# Mutating an antibody Fv against a Lishizhenia DUF1653 protein

The target, a DUF1653 domain-containing protein from Lishizhenia: MEHKVKDFPQYRRLFNGKSYYKITSSSEFVELQQVGEKWFCYQIKAAQYFEILRLNDMLETSDLYLEIPAQEYLTIEQQIAD

The starting Fv, with heavy (HC) and light (LC) chains each numbered sequentially: VH: EVQLQESGPSLVKPSQTLSLTCSVTGDSVSDGLWSWIRKFPGNKLEYMGYINEDGNTYYHPSLKSRISITRDTSKNQYYLQLNSVTTEDTATYYCASSLRYVWGAGTTVTVSS VL: DIVLTQSPATLSVTPGDSVSLSCRASQSVNNQFHWYQQKSHESPRLLIKYATFLLSGIPSRFSGSGSGTDFTLSINSVETEDFGMYFCQQFLYQFATFGGGTKLEIK

A model of the two together, with the target as the first chain:
Amino acid sequence: MEHKVKDFPQYRRLFNGKSYYKITSSSEFVELQQVGEKWFCYQIKAAQYFEILRLNDMLETSDLYLEIPAQEYLTIEQQIAD
Amino acid sequence: EVQLQESGPSLVKPSQTLSLTCSVTGDSVSDGLWSWIRKFPGNKLEYMGYINEDGNTYYHPSLKSRISITRDTSKNQYYLQLNSVTTEDTATYYCASSLRYVWGAGTTVTVSS
Amino acid sequence: DIVLTQSPATLSVTPGDSVSLSCRASQSVNNQFHWYQQKSHESPRLLIKYATFLLSGIPSRFSGSGSGTDFTLSINSVETEDFGMYFCQQFLYQFATFGGGTKLEIK
């Protein structure tokens, strides 16, 4: 069975709610990370071993990285812009 | 459902090359990260290296001069070669899918005269 | 290279005891850190991803904590099926390393 997903973008929330993800390709994603009470935006191209594992876990491990509607991600992204 | 099975000799003489095969079912070795790990007597685990989907390999620095990991996608197998073995290479060898977190059952290799 | 030091090497307990297993890294690995269990004659089984995420199907008596250099696996009220080896793993860069293991055994 094919395990890779070709329909991008996809959106995820970390199970503890402290990160949100926009997966833009099989090797690229954006992370909105809460540190304290502030949100930070990081753009990641998965090249190192741990980044490849994280991206794969985002696509395959739905209880760690919860699938969410795009609007849930966008709501957080808008808070950063404010 | 991914399953991995190691095969190869259980006894190898010092200075010879240890060669092991991992047969994979339920996934393709052309995708993902495919690893070899060994467990020494005394229960210490050593991550030996991996081959990625591009065919690139990454090895533990202590093994880099004598290890080779290769694959045959038509057989859905990947391989470990460890050159110039000594008795310190006696261990249980596991193949594993790093992205699936699934390990084979392991095969014990003794290096002895 | 990153060295993981697990302590104690052996932990002898009676079923029902609560225990903590320690793993210390020689440099920060952030949360790029897993816990495995290996019972006799079995392959290792992943228990906890990313230091704190308990996998589905693993009993809730297991928990993980820590980040950076100091990590703990806790087992509340050890059961007889919990005896075996426990390994920590880091995977910060291009390959992983394991700790030396803690053997959890019946007193």

All structures and changes in binding were computed predictions, and none was checked by experiment.

## Around target Tyr49 and Ile52

The model said that HC p.Glu53Pro with LC p.Ala96Leu strengthened the interface relative to the starting design. Neither original residue had a steady contact. HC Pro53 in CDR-H2 now rested against target Ile52, and LC Leu96 in CDR-L3 reached target Tyr49. The added nonpolar contact plausibly outweighed hydrogen bonds lost to target Tyr49 and Thr61, though neither mutation was tested alone. This variant became the template, the design on which further mutations were made.

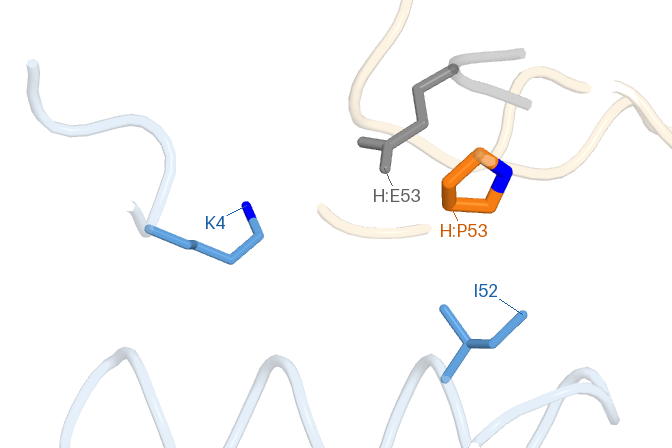
HC p.Glu53Pro, with the old side chain in gray, the new one in orange, and target Lys4 and Ile52 in blue. Only one of the repeated predictions is pictured each time, with dashes for its possible hydrogen bonds; the text counts only contacts that most of the models share.

Next to the template, the variant with HC p.Asp31Asn and LC p.Phe91Trp was predicted to bind worse. HC residue 31 in CDR-H1 had no steady contact either way. In CDR-L3, tryptophan kept phenylalanine's contacts with target Tyr49, Phe50 and Leu53 and added Arg54. However, the hydrogen bonds from HC Ser98 to target Tyr49 and from the HC Leu99 backbone to target Asn56 disappeared. The larger ring may have shifted the fit of CDR-H3.

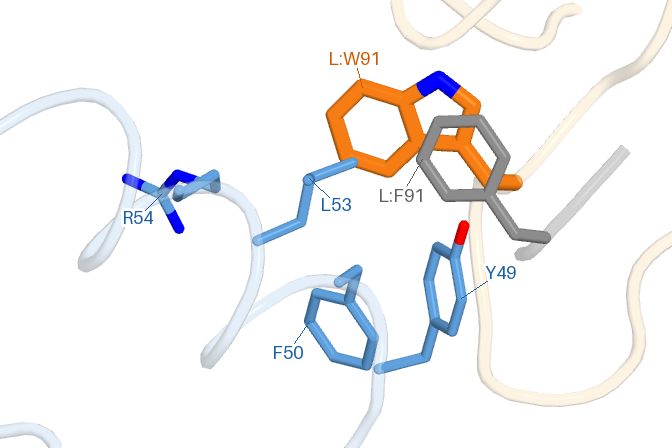
LC p.Phe91Trp with target Tyr49, Phe50, Leu53 and Arg54.

The HC p.Leu99Phe variant engaged the target about as strongly as the template did in the model. Either side chain at this CDR-H3 position covered target Ile52, Leu53 and Asn56, although the backbone hydrogen bond to Asn56 was lost. The patch seemed to accept aliphatic and aromatic partners alike. The template kept leucine.

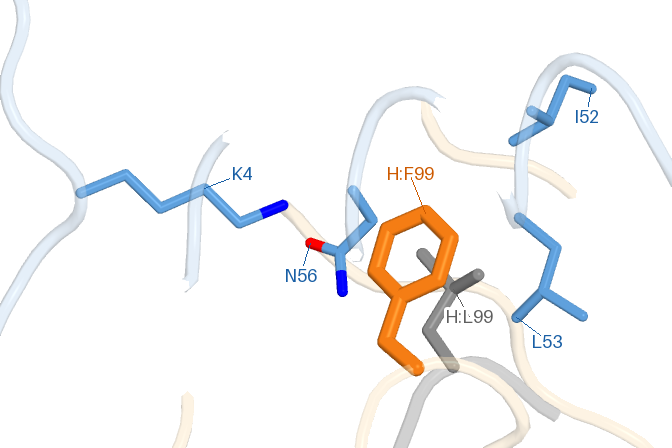
HC p.Leu99Phe with target Ile52, Leu53 and Asn56.

After HC p.Ser98Val, the binder was predicted to hold the target more loosely than the template did. This CDR-H3 serine had both touched target Tyr49 and hydrogen-bonded to it. Valine preserved the touch but had no hydroxyl for the bond, suggesting that the tyrosine needed a polar partner as well as nonpolar cover.

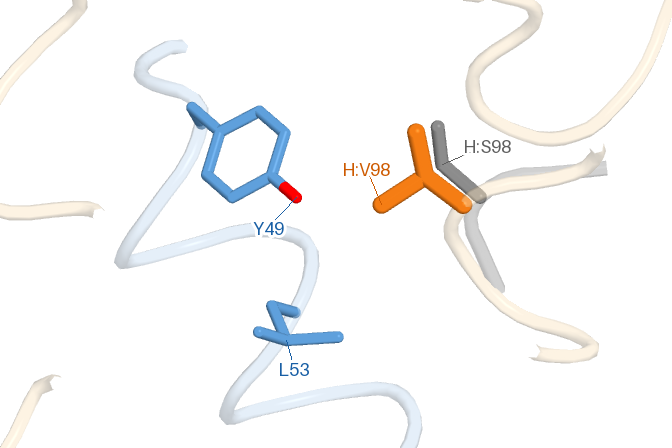
HC p.Ser98Val with target Tyr49 and Leu53.

## The light chain along target Phe50, Arg54 and Asp57

LC p.His34Tyr with LC p.Tyr50Arg appeared to impair predicted binding severely. LC His34 in CDR-L1 had only grazed target Leu53, while LC Tyr50 in CDR-L2 had lain against target Leu53, Asp57 and Leu64 and hydrogen-bonded to Asp57. Arginine could in principle pair with that aspartate, but the variant could not be placed reliably. Either losing the ring or crowding LC position 34 might have been responsible.

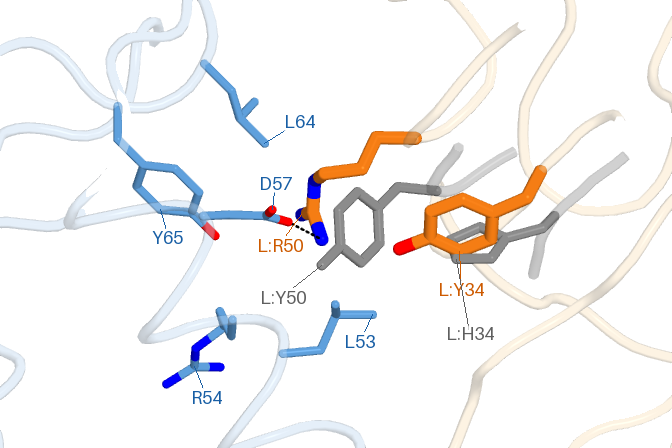
LC p.Tyr50Arg and LC p.His34Tyr with target Leu53, Arg54, Asp57 and Leu64.

According to the model, LC p.Gln32Phe strengthened the interface. The CDR-L1 glutamine had contacted target Phe50, and phenylalanine reached both Phe50 and Arg54. Nearby, LC Leu92 also settled against target Phe50. An aromatic ring probably suited the neighbouring ring and arginine side chain better than a polar amide had. The mutation joined the template.

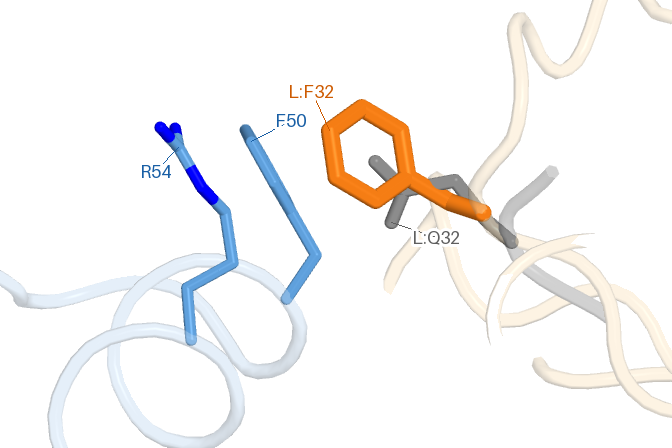
LC p.Gln32Phe with target Phe50 and Arg54.

## Both chains around target Tyr49 and Leu53

Compared with that template, the variant combining HC p.Ser98Thr, HC p.Leu99Thr and LC p.Phe32Ile was predicted to bind far worse. The original residues had held target Tyr49, Leu53 and Asn56 from the heavy side, and Phe50 and Arg54 from the light side. No dependable arrangement emerged, so the new contacts were unknown. All the replacements branch close to the backbone, which may have made them awkward fits.

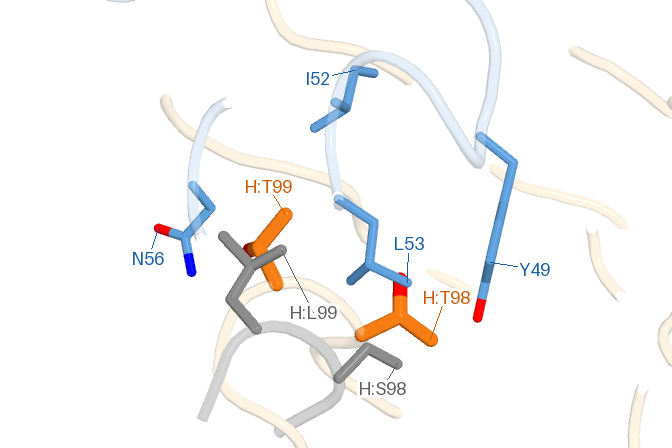
HC p.Leu99Thr and HC p.Ser98Thr with target Tyr49, Ile52, Leu53 and Asn56.

The variant with HC p.Asp31Asn, HC p.Leu33Phe and LC p.Tyr50Trp engaged the target far less strongly than the template in the prediction. HC Asp31 had merely brushed the target's N-terminus, but HC Leu33 in CDR-H1 had covered target Tyr49 and Ile52. LC Tyr50 had met target Arg54 and Leu64 and hydrogen-bonded to Asp57. Added bulk and the lost hydroxyl were plausible causes, but the modelled complex was too uncertain to tell.

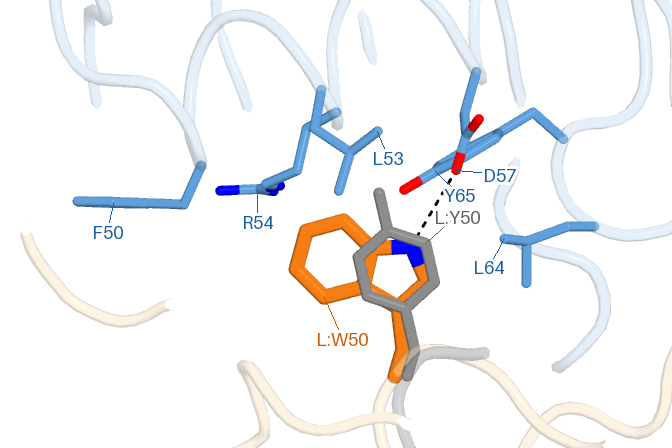
LC p.Tyr50Trp with target residues including Arg54, Asp57 and Leu64.

After LC p.His34Val and LC p.Leu96Phe, the modelled hold on the target was much looser than the template's. LC Val34 lacked histidine's faint contact with target Leu53, while LC Phe96 still met target Tyr49. Elsewhere, LC Phe91 left target Tyr49, HC Pro53 left target Ile52, and HC Leu99 lost its backbone bond to target Asn56. The changed side-chain sizes may have reshaped the surface shared by the chains.

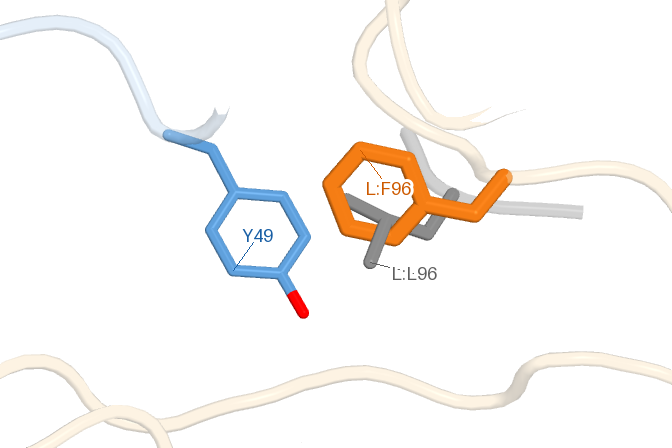
LC p.Leu96Phe with target Tyr49.

## From the target's N-terminus to Tyr49

HC p.Ser28Leu appeared to have essentially no effect on predicted binding. The CDR-H1 serine had no lasting contact, whereas leucine reached target Met1, and HC Pro53 slipped off target Ile52. Touching a probably mobile chain end may have offered little in exchange. The mutation was not kept.

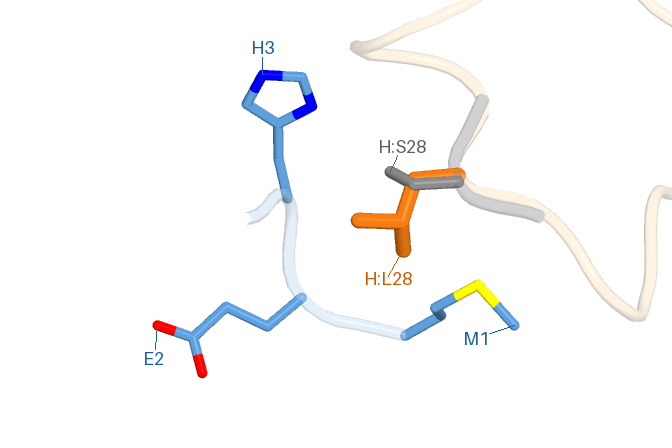
HC p.Ser28Leu with target Met1, Glu2 and His3.

The model indicated that HC p.Tyr50Phe with HC p.Arg100Gln weakened the interface. In CDR-H2, either ring lay against target Tyr49. In CDR-H3, arginine had no steady partner, and glutamine only skimmed target Glu2, Asn56 and Glu60. These contacts did not explain the result, although removing a positive charge near acidic residues could have mattered.

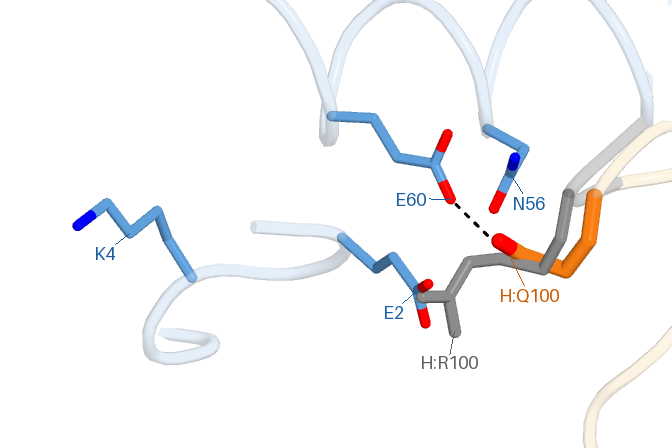
HC p.Arg100Gln with target Glu2, Lys4, Asn56 and Glu60.

Next to the template, the LC p.Gln94Asp variant was predicted to bind about equally well. Neither residue at this CDR-L3 position made steady contact, which probably explained why the new charge was tolerated. HC Tyr47 regained a hydrogen bond to target Tyr49 without evident benefit, and the template stayed unchanged.

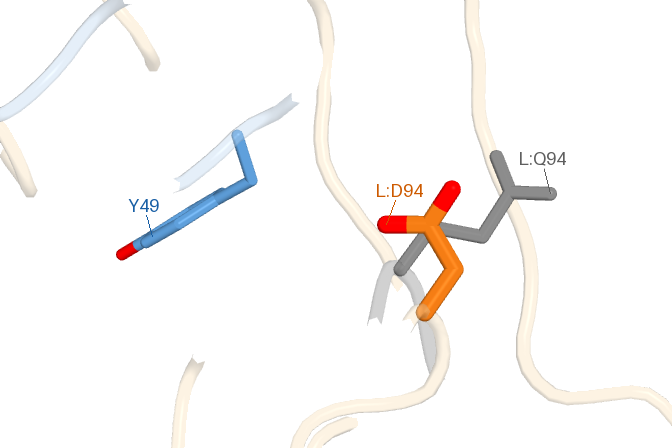
LC p.Gln94Asp with target Tyr49.

## Along the target helix and the loop beyond

The variant carrying HC p.Leu99Ser and LC p.Phe91Trp was computed to engage the target far less strongly than the template. HC Ser99 kept the backbone hydrogen bond to target Asn56 but gave up leucine's packing against Leu53 and Asn56. LC Trp91 still touched target Tyr49, Phe50 and Leu53. Lost hydrophobic cover was a likely cost, possibly compounded by the bulkier tryptophan.

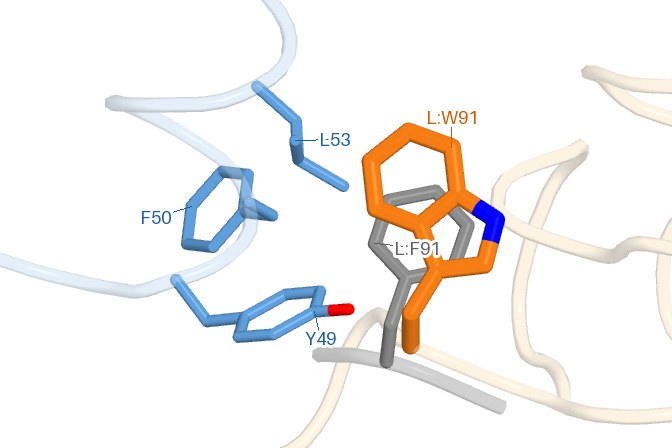
LC p.Phe91Trp with target Tyr49, Phe50 and Leu53.

After HC p.Asn52Phe and LC p.Leu96Tyr, the binder was expected to hold on much more loosely than the template. HC Asn52 in CDR-H2 had hardly reached target Ala47 and Ile52. Phenylalanine pressed against target Tyr49 and Ile52, but HC Leu33 and HC Pro53 both lost that isoleucine. LC Tyr96, like leucine, contacted target Tyr49. The new rings seemed to disrupt existing packing.

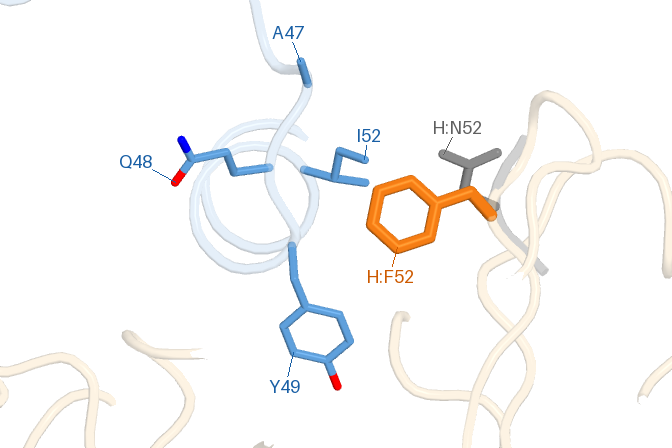
HC p.Asn52Phe with target Ala47, Gln48, Tyr49 and Ile52.

HC p.Tyr101Asn seemed to leave predicted binding about where it was. The CDR-H3 tyrosine had touched target Leu53 and hydrogen-bonded to Asp57, and asparagine did neither. Those contacts may have been dispensable because other binder residues also engaged both sites. The template retained tyrosine.

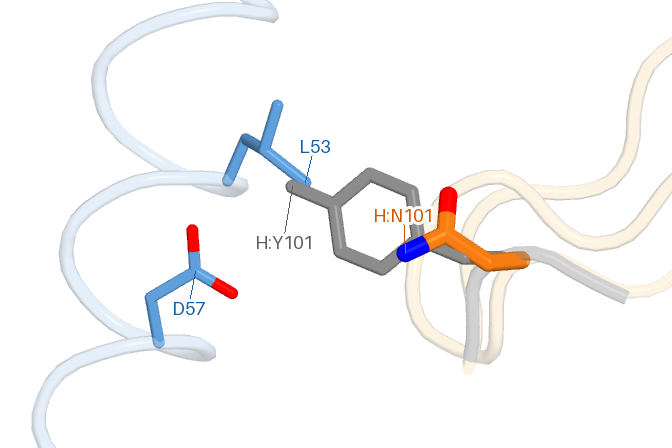
HC p.Tyr101Asn with target Leu53 and Asp57.

The model said that HC p.Ser98Asp, LC p.Leu92Pro and LC p.Leu96Asn together weakened the interface greatly. HC Asp98 retained the hydrogen bond to target Tyr49, and LC Asn96 still touched that ring. LC Pro92 largely lost leucine's contact with target Phe50, although LC Tyr93 moved in, and HC Pro53 left target Ile52. Stripping water from a charge and an amide beside target Tyr49 may have been costly even with their contacts intact.

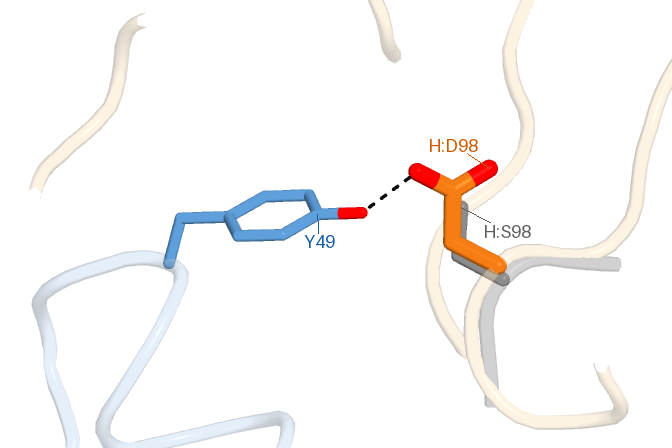
HC p.Ser98Asp with target Tyr49.

The variant with HC p.Asn52Thr, HC p.Leu99Phe and LC p.Phe53His was predicted to engage the target more strongly than the template. HC Thr52 sat against target Ile52, which asparagine had only brushed, although HC Leu33 lost that contact. HC Phe99 covered target Ile52 as well as Leu53 and Asn56, without leucine's backbone bond. In CDR-L2, LC His53 kept the contacts with target Asp63 and Leu64 and added a hydrogen bond to Asp63, which phenylalanine's ring could not supply.

Framework hydrogen bonds also returned, from HC Tyr47 to target Tyr49 and from LC Lys49 to target Thr61. Since HC p.Leu99Phe alone had been neutral on an earlier template, the gain probably involved the other mutations or the combination. All three were kept.

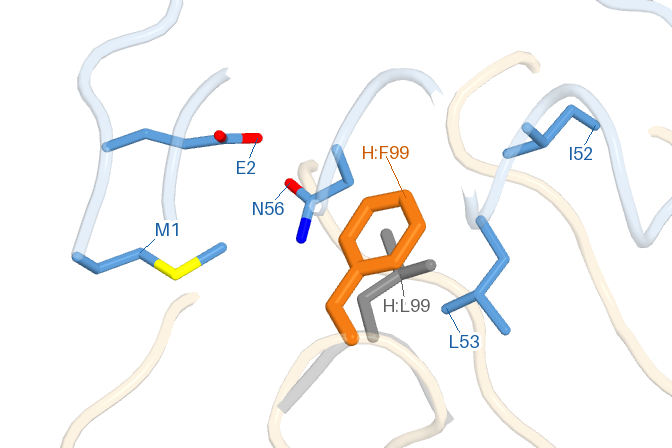
HC p.Leu99Phe with target Met1, Glu2, Ile52, Leu53 and Asn56.

## The whole interface

That last variant was the best overall, with far better predicted binding than the start. It carried HC p.Asn52Thr, p.Glu53Pro and p.Leu99Phe, together with LC p.Gln32Phe, p.Phe53His and p.Ala96Leu.

Its sequence: VH: EVQLQESGPSLVKPSQTLSLTCSVTGDSVSDGLWSWIRKFPGNKLEYMGYITPDGNTYYHPSLKSRISITRDTSKNQYYLQLNSVTTEDTATYYCASSFRYVWGAGTTVTVSS VL: DIVLTQSPATLSVTPGDSVSLSCRASQSVNNFFHWYQQKSHESPRLLIKYATHLLSGIPSRFSGSGSGTDFTLSINSVETEDFGMYFCQQFLYQFLTFGGGTKLEIK

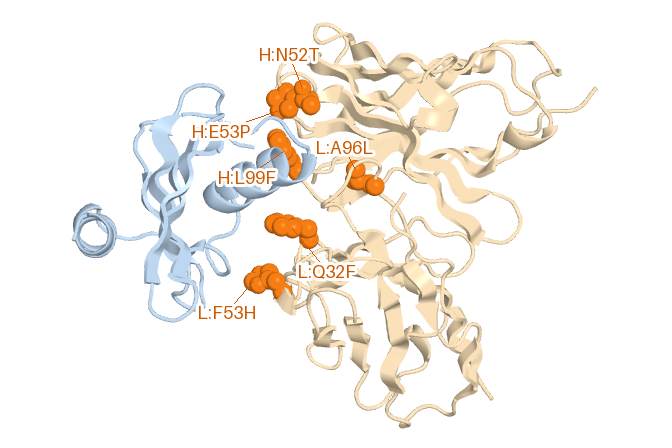
The final complex, with the target in pale blue, the binder in pale orange and side chains that differ from the start as orange spheres.

The predictions favored close, mostly nonpolar packing along the target helix. Target Tyr49 was surrounded by leucines at HC 33 and LC 96 and by rings at HC 47, HC 50 and LC 91, with a small, neutral hydrogen-bond partner at HC 98. Target Phe50 was best served by an aromatic residue at LC 32, supported by LC Leu92. The preferences at HC 98 and LC 32 were the clearest, because single mutations isolated them.

Around target Ile52 and Leu53, the model favored compact residues at HC 52 and 53, with leucine or phenylalanine at HC 99. The target's acidic residues took polar partners: LC Lys49 formed a salt bridge and LC Tyr50 a hydrogen bond with target Asp57, while LC His53 bonded to target Asp63. The mutations tried at HC 28, HC 101 and LC 94 made little difference.

The predictions argued against removing the hydroxyl at HC 98. On the weaker evidence of combined mutations, they also disfavored small polar residues at HC 99, aromatic or polar residues at LC 96, bulkier side chains with rings at HC 33, HC 52 or LC 91, and replacing LC His34 or LC Tyr50.